Interviewer: The target is bacterial pantothenate synthetase: MEIINKIADMQMLSSKLRKQGKTIACVPTMGYLHSGHISLLKKAKELADVAIVTLFVNPTQFGPSEDYDRYPRDFDRDRELCFKNGCDYLFNPEVEEMYPDGFSSTIKIGVVTEKFEGVHRPGHFDGVATVVAKLFNATLPDFAIFGQKDYQQTLLIKKLVKDLNFPIQIIVASTIREADGLALSSRNIYLSPQERQKAAIIPKSLQKTIEAIKNGEKNRNKLNEILRNSLKQVPDIKIDYAEVVEAETLKEYSEFTSKMQVVILVALYLGRTRLIDNEIVEIP

The starting minibinder is: MKVTEEQKEAAYEKGGQAVDIFQASGGQPMTEQDREIYDTYKNQAFELAKEDPEFLAHLKKTFKE

Predicted complex (target, then binder):
């Protein structure tokens, strides 16, 4: 495994690999790697001849607070995990390499970022779009691997690739779930034992809505009603959003058509804990 | 005085859960609730390492303690 610190060196290496007919998969990370990141690296190795992990803590994704400086970092462990798990190249640029003096560009992706999670996290998606575009131009990959955990982030990246003509296929790894179907999340620790049992209504409500779709329901308002009424079986839940929308654009069609991909999006509070989830389903 | 490799991996996994809260902040300062979650996972990682002073010191350095 080689470590690359400069954009120009990474570009030269990736260009050479592509001229040799090799395919490249990129796994963007902010370091402090764990089993979730390793699963993405393994997927990259399955898809391509060469796996590149990027290890860069992006300061533009942090507010003006000191949280950037406090972000945990363990480069020696991250390097070892990448090496052990078949990473071919580790791209680890300095902040000044990515954002030199006089850097003044920002990429904004509209529409898919303006609803749902985008209302709660102003400026976050601009930072993500900008750094991901820069990482793609440094690593020149055929594939890039992301987790489905933040559905709108995956849409942001897909929209970036589509609108700016990046020749990159975005691969989204499926959400890891507990035995009752609850999406695995670090926030789940806030759930009391009683709240943890009640949280199973989320995957149950997703499945009930999927069943209605598979049984021929195509009306968005009726599907939203099925979803919301199922969630409300737990009276303590405060729904932030619970919606069925077109999967790639988040468009709110009144009727869905056969073969359309839709996403069921949920965000809610159970006690003080905010939980999000989604499922993608094809309209029969 | 030493933790096993399995115990080290368990501690690192707890640390990863803490780091996920930083990533989920979305460029905003952590809320009081998110900081509590972060501290909970961080302290669970330290607890798993408490019988190995060298490993505990390494984790504390990583988490800026």
């Amino acid at each position: 495994m080689e470590i690359i610190n400069k954009i120009a060196d990474m570009q030269m290496l990736s260009s050479k690999l592509r001229k040799q007919g090799k395919t490249i998969a990129c796994v963007p990370t902010m370091g402090y790697l764990h089993s979730g990141h390793i699963s993405l690296l393994k997927k990259a190795k399955e898809l391509a001849d060469v796996a590149i992990v990027t290890l860069f803590v992006n300061p533009t994704q942090f507010g003006p607070s000191e949280d950037y400086d406090r972000y945990p970092r363990d480069f020696d462990r991250d390097r070892e995990l990448c090496f052990k798990n078949g990473c071919d190249y580790l791209f680890n640029p300095e902040v000044e390499e990515m954002y030199p003096d006089g850097f003044s560009s920002t990429i904004k992706i509209g529409v898919v970022t303006e609803k749902f999670e985008g209302v709660h996290r102003p400026g976050h998606f601009d930072g993500v779009a900008t750094v991901v575009a820069k990482l793609f131009n440094a690593t020149l990959p055929d594939f890039a691997i992301f987790g489905q955990k933040d559905y709108q982030q995956t849409l942001l990246i897909k929209k970036l690739v589509k609108d700016l003509n990046f020749p990159i296929q975005i691969i989204v790894a499926s959400t890891i779930r507990e035995a009752d179907g609850l999406a695995l999340s670090s926030r789940n620790i806030y759930l009391s034992p009683q709240e943890r049992q009640k949280a199973a209504i989320i995957p149950k409500s997703l499945q009930k809505t999927i069943e209605a779709i598979k049984n021929g329901e195509k009306n968005r308002n009726k599907l939203n009603e099925i979803l919301r009424n199922s969630l409300k079986q737990v009276p303590d839940i405060k729904i932030d959003y619970a919606e069925v929308v077109e999967a790639e654009t988040l468009k709110e069609y009144s009727e869905f058509t056969s073969k359309m991909q839709v996403v069921i999006l949920v965000a809610l509070y159970l006690g003080r804990t905010r939980l999000i989830d989604n499922e993608i389903v094809e309209i029969p | 005085m030493k933790v096993t490799e399995e115990q080290k991996e368990a501690a690192y996994e707890k640390g990863g859960q803490a780091v996920d809260i930083f990533q989920a902040s979305g460029g905003q300062p952590m809320t009081e609730q998110d900081r509590e979650i972060y501290d909970t996972y961080k302290n669970q990682a330290f607890e798993l390492a408490k019988e190995d002073p060298e490993f505990l010191a390494h984790l504390k350095k990583t988490f800026k303690e």

Designer: Every structure and outcome here is a prediction, with no measured affinity behind it.

Interviewer: What does M30A do in the binder?

Designer: It is predicted to be harmless, with no real gain. This loop methionine only grazes target D67, and alanine just brushes target R187, so the side chain seems to matter little. The starting design remains our template.

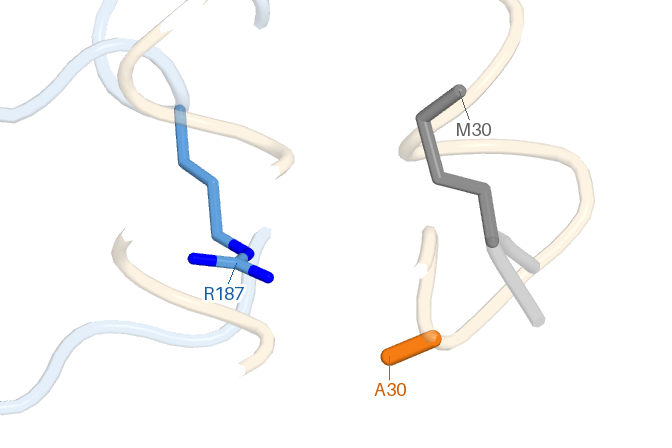
M30A near target R187, with the old binder overlaid on the new pose, the old side chain gray, the new one orange and target residues blue. Here and below, any dashes link polar atoms that lie close in one sampled model; the text counts only contacts that most of the models share.

Interviewer: And Q23A with P29H?

Designer: The modelled interaction gets stronger, and both enter the template. In helix 1, Q23 lies against target M30 and Y71 and hydrogen-bonds to the latter; alanine keeps only the Y71 packing. In the loop, P29 skims target D67, while histidine has no steady partner. Elsewhere, binder D20 settles against target H34, and hydrogen bonds around target Y190 rearrange. A smaller residue at 23 may help the helix seat, but neither change is isolated.

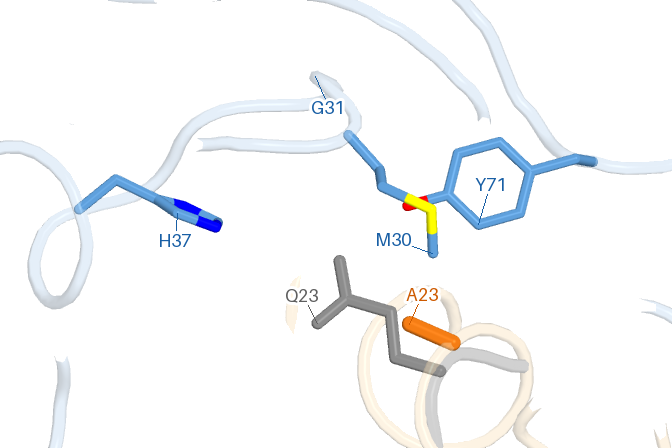
Q23A with target M30, G31, H37 and Y71.

Interviewer: What about G27N with I37A?

Designer: This mutant is expected to reduce affinity, so the template stays. Loop residue G27 lightly touches target F62, while I37 in helix 2 rests against target R187 and Y190. Alanine probably gives up that packing, though the mutant cannot be placed reliably enough to tell.

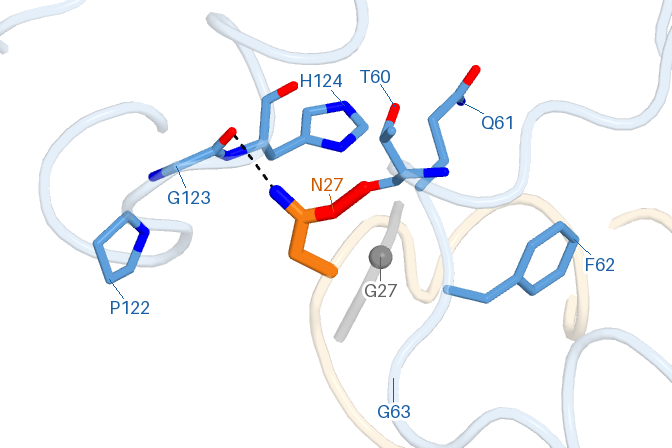
G27N with target Q61, F62, G63 and H124.

Interviewer: How do E13N, H29R, E36M and I37F fare together?

Designer: The modelled interaction gets much weaker, and none is kept. In the template, E13 in helix 1 hydrogen-bonds to target S35, E36 in helix 2 forms a salt bridge with target R272, and I37 meets target R187 and Y190. Binder H29 has no stable contact to lose. Methionine cannot keep the salt bridge, asparagine may fall short, and phenylalanine may crowd its neighbours, but the new pose is uncertain.

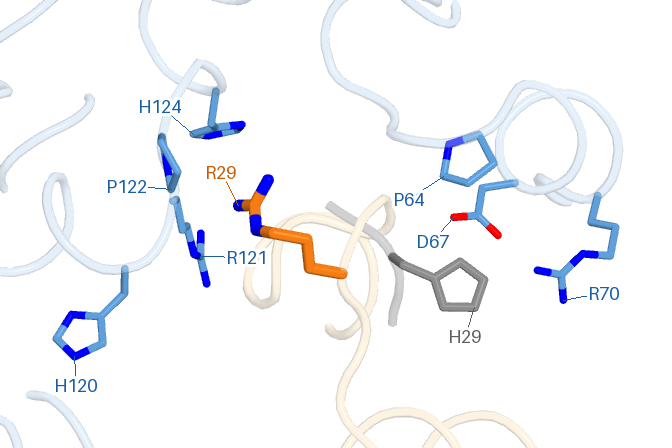
H29R overlaid on the earlier design's pose, with target D67, R70, R121 and P122.

Interviewer: What happens with A24K alone?

Designer: It is predicted to be harmful, so alanine stays. The backbone of A24, in helix 1, hydrogen-bonds to target R121. No dependable pose emerges with lysine, but a long, positive side chain plausibly sits poorly beside that arginine.

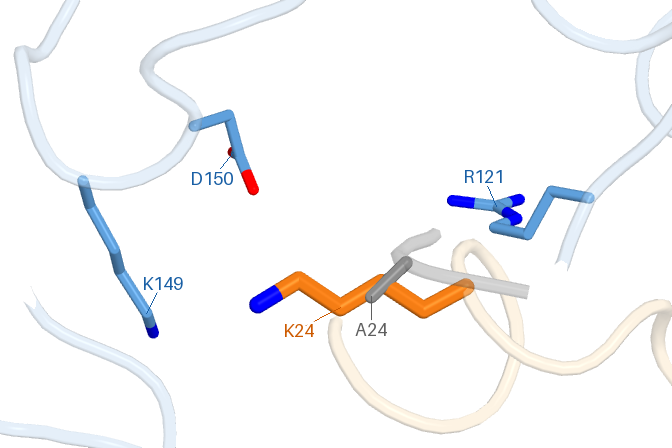
A24K with target R121, K149 and D150.

Interviewer: And E13L with F22Y, both in helix 1?

Designer: Expected affinity falls sharply, and the template is unchanged. Leucine cannot make the side-chain hydrogen bonds that E13 offers target S35. Binder F22 nestles among target F62, D67, R70, Y71 and P72, where an added hydroxyl might not fit. With no trustworthy pose, either change could be responsible.

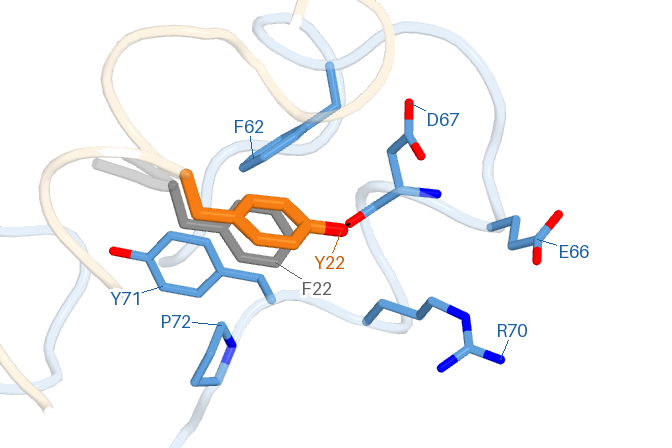
F22Y with target F62, D67, R70, Y71 and P72.

Interviewer: What comes of Y41D with F63L?

Designer: The pair is predicted to be very harmful and is dropped. Y41 in helix 2 covers target S186 and I189 and hydrogen-bonds to the S186 backbone. F63 in helix 3 lies against target Y32 and P72. The mutant's placement is unresolved, but replacing both rings probably costs packing, and aspartate brings a charge toward a nonpolar side chain.

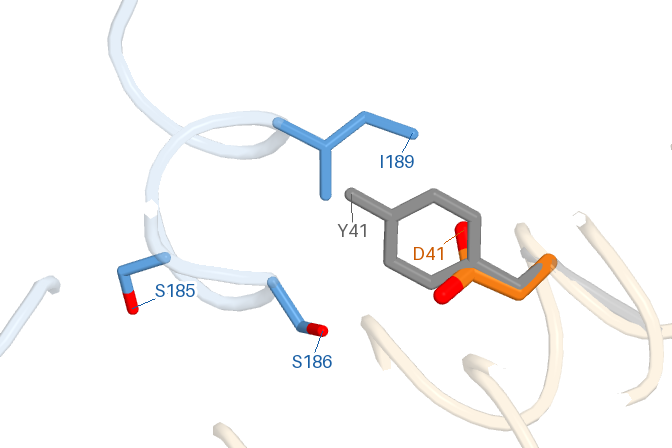
Y41D overlaid on the earlier design's pose, with target S185, S186 and I189.

Interviewer: How about Q17K with G27Q?

Designer: The modelled interaction gets weaker, so neither is retained. Position 17 in helix 1 keeps its backbone hydrogen bond to target S186. Unlike glycine, Q27 packs along target T60, Q61, F62 and H124 and adds hydrogen bonds to the target backbone, while binder A23 loses target Y71. These mostly richer contacts do not explain the result.

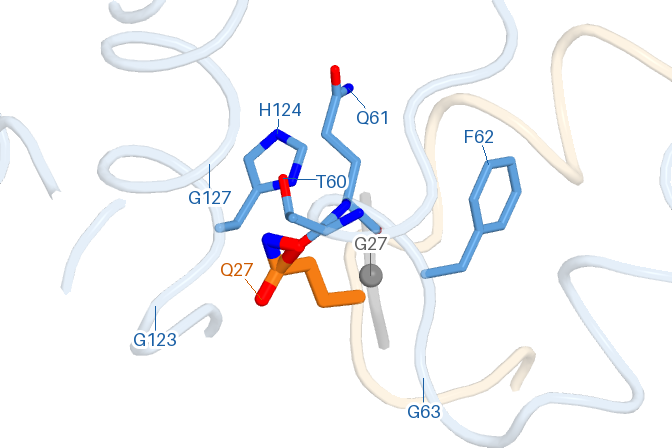
G27Q with target T60, Q61, F62, G63 and H124.

Interviewer: What does F22M do by itself?

Designer: It is expected to enhance affinity, and it joins the template. Phenylalanine touches target F62, D67, R70, Y71 and P72, whereas methionine retains only Y71. Binder Q33 also regains packing against target Y190. The contacts alone hardly account for the gain; perhaps a flexible nonpolar chain fits here more comfortably than a rigid ring.

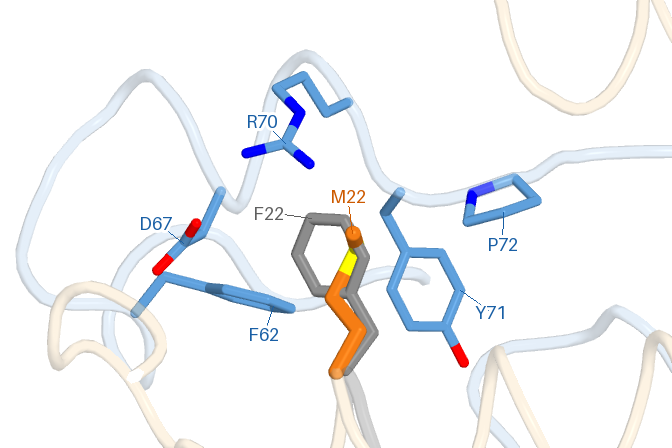
F22M with target F62, D67, R70, Y71 and P72.

Interviewer: And E36R with Q44P, in helix 2?

Designer: A large loss of affinity is predicted, so both are left behind. E36 hydrogen-bonds to target Y190 and pairs with target R272, which arginine would likely repel. Q44 scarcely reaches target I189, but proline can disrupt a helix. Both explanations are inferences, since the mutant has no reliable pose.

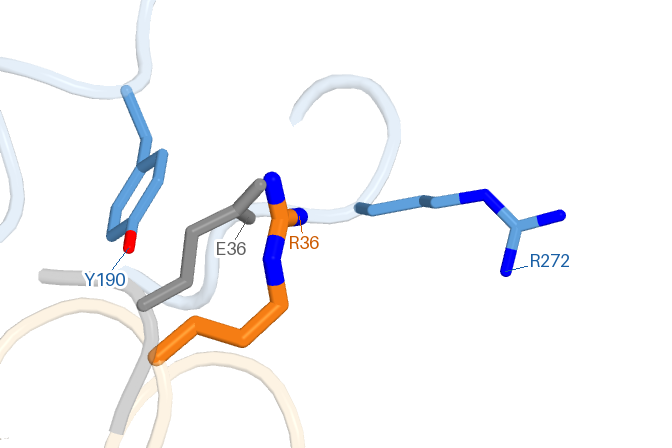
E36R with target Y190 and R272.

Interviewer: What about A23L with K64Y?

Designer: Together they are predicted to be harmful, and the template holds. K64, in the binder's tail, sits near the like-charged target R73. Tyrosine instead hydrogen-bonds to R73 and the target backbone at D69 and Y71, and packs against R70 and Y71. L23 adds contact with target M30. However, helix 1 loses the salt bridge from E9 to target R77, along with packing against target S35 and H34. The bulkier residues may gain local contacts by shifting that helix.

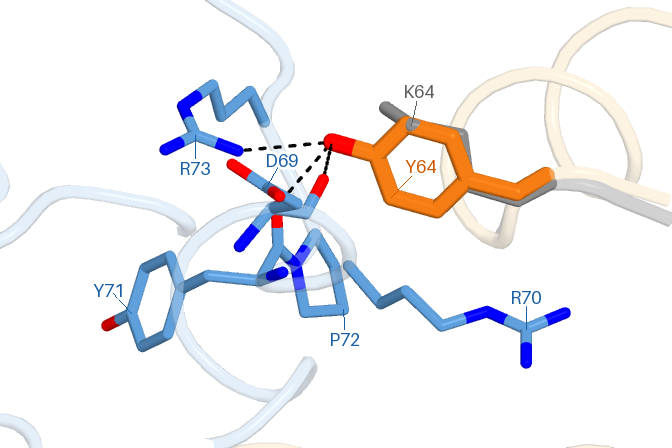
K64Y with target D69, R70, Y71 and R73.

Interviewer: How do Q33M and T62V fare?

Designer: They are predicted to be helpful, and both carry forward. In helix 2, M33 keeps glutamine's contact with target Y190 and trades a hydrogen bond to the target R272 backbone for packing against that residue. In helix 3, V62 keeps threonine's contacts with target Y32 and P72 and adds D74. Binder Y12 also gains packing against target Y32 and a hydrogen bond to D74, although I37 loses its backbone bond to target Y190. Nonpolar side chains may suit these tyrosine surfaces, but the credit belongs to the pair.

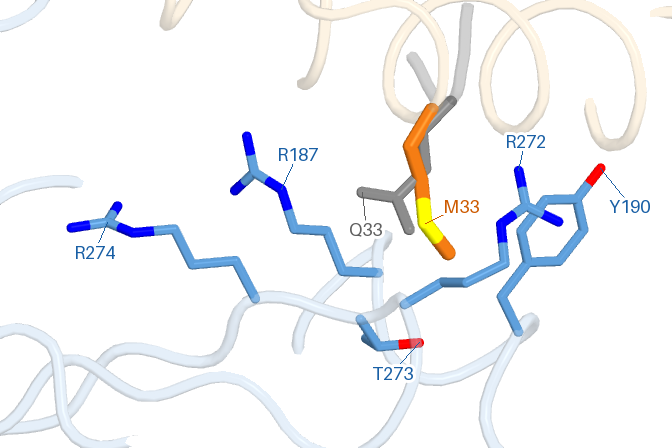
Q33M with target R187, Y190, R272 and T273.

Interviewer: What follows from G27A, R35F, Y41V and K64R?

Designer: The modelled interaction becomes far weaker, and all are discarded. Phenylalanine cannot preserve the salt bridge from R35 in helix 2 to target D67, and valine lacks Y41's reach and hydroxyl for target S186. Alanine may stiffen the loop beside target F62, while R64 keeps a positive charge that could oppose target R73. The pose is too uncertain to single out a cause.

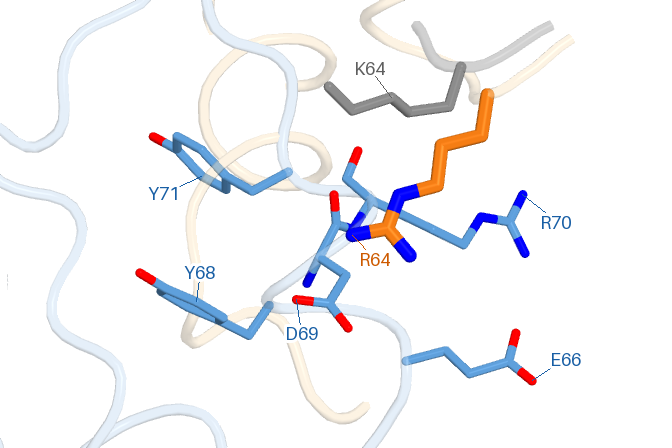
K64R overlaid on the earlier design's pose, with target E66, D69, R70 and Y71.

Interviewer: And V3L, Q17E, S25A and K64N?

Designer: This combination is expected to enhance affinity and becomes the template. N64 keeps lysine's packing against target R70, adds a hydrogen bond to its backbone, and removes the positive charge near target R73. E17 preserves glutamine's hydrogen bonds to target S186. Position 3, near the binder's start, has no steady contact either way, and position 25 in helix 1 loses a faint touch on target H124. Binder Y12 gains a backbone hydrogen bond to target Y32. Relief of repulsion is a plausible reason, though no change is tested alone.

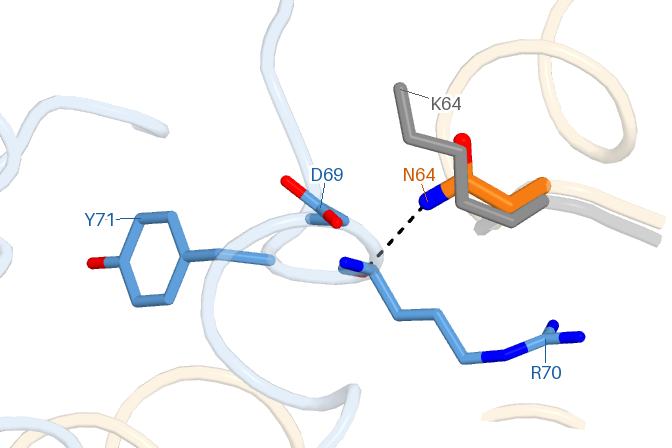
K64N with target D69, R70 and Y71.

Interviewer: Which design is best overall?

Designer: That template, whose modelled interaction is far stronger than the starting design's, with a confidently predicted interface. It carries V3L, Q17E, F22M, Q23A, S25A, P29H, Q33M, T62V and K64N.

Its sequence is: MKLTEEQKEAAYEKGGEAVDIMAAAGGQHMTEMDREIYDTYKNQAFELAKEDPEFLAHLKKVFNE

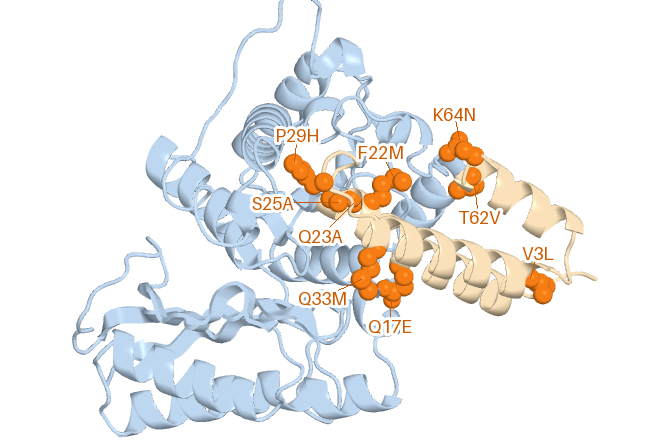
The final complex, with the target pale blue, the binder pale orange and side chains that differ from the start as orange spheres.

Interviewer: What does this target want from a binder?

Designer: The predictions favor nonpolar packing on two patches. Binder Y12, V19, M22, V62 and F63 cover the surface around target Y32, Y71 and P72, with flexible methionine preferred to phenylalanine at 22. Binder I21, M33, I37 and Y41 cover the region around target S186, I189 and Y190, where a medium branched residue at 37 and tyrosine at 41 look worth preserving.

Around these patches, they favor complementary polar groups. Acidic binder residues at 9, 34 and 36 face target R77, R187 and R272, respectively, and binder R35 faces target D67. Binder E13, D20 and N64 hydrogen-bond to target S35, H34 and R70.

The predictions argue directly against lysine at binder position 24. More tentatively, because these changes come in groups, they favor a small residue at 23, glycine at 27 and a small, neutral polar residue at 64, and they disfavor positive charge at 17 or 36 and proline within helix 2. Extra local contacts do not guarantee better predicted affinity, especially when established ones are lost.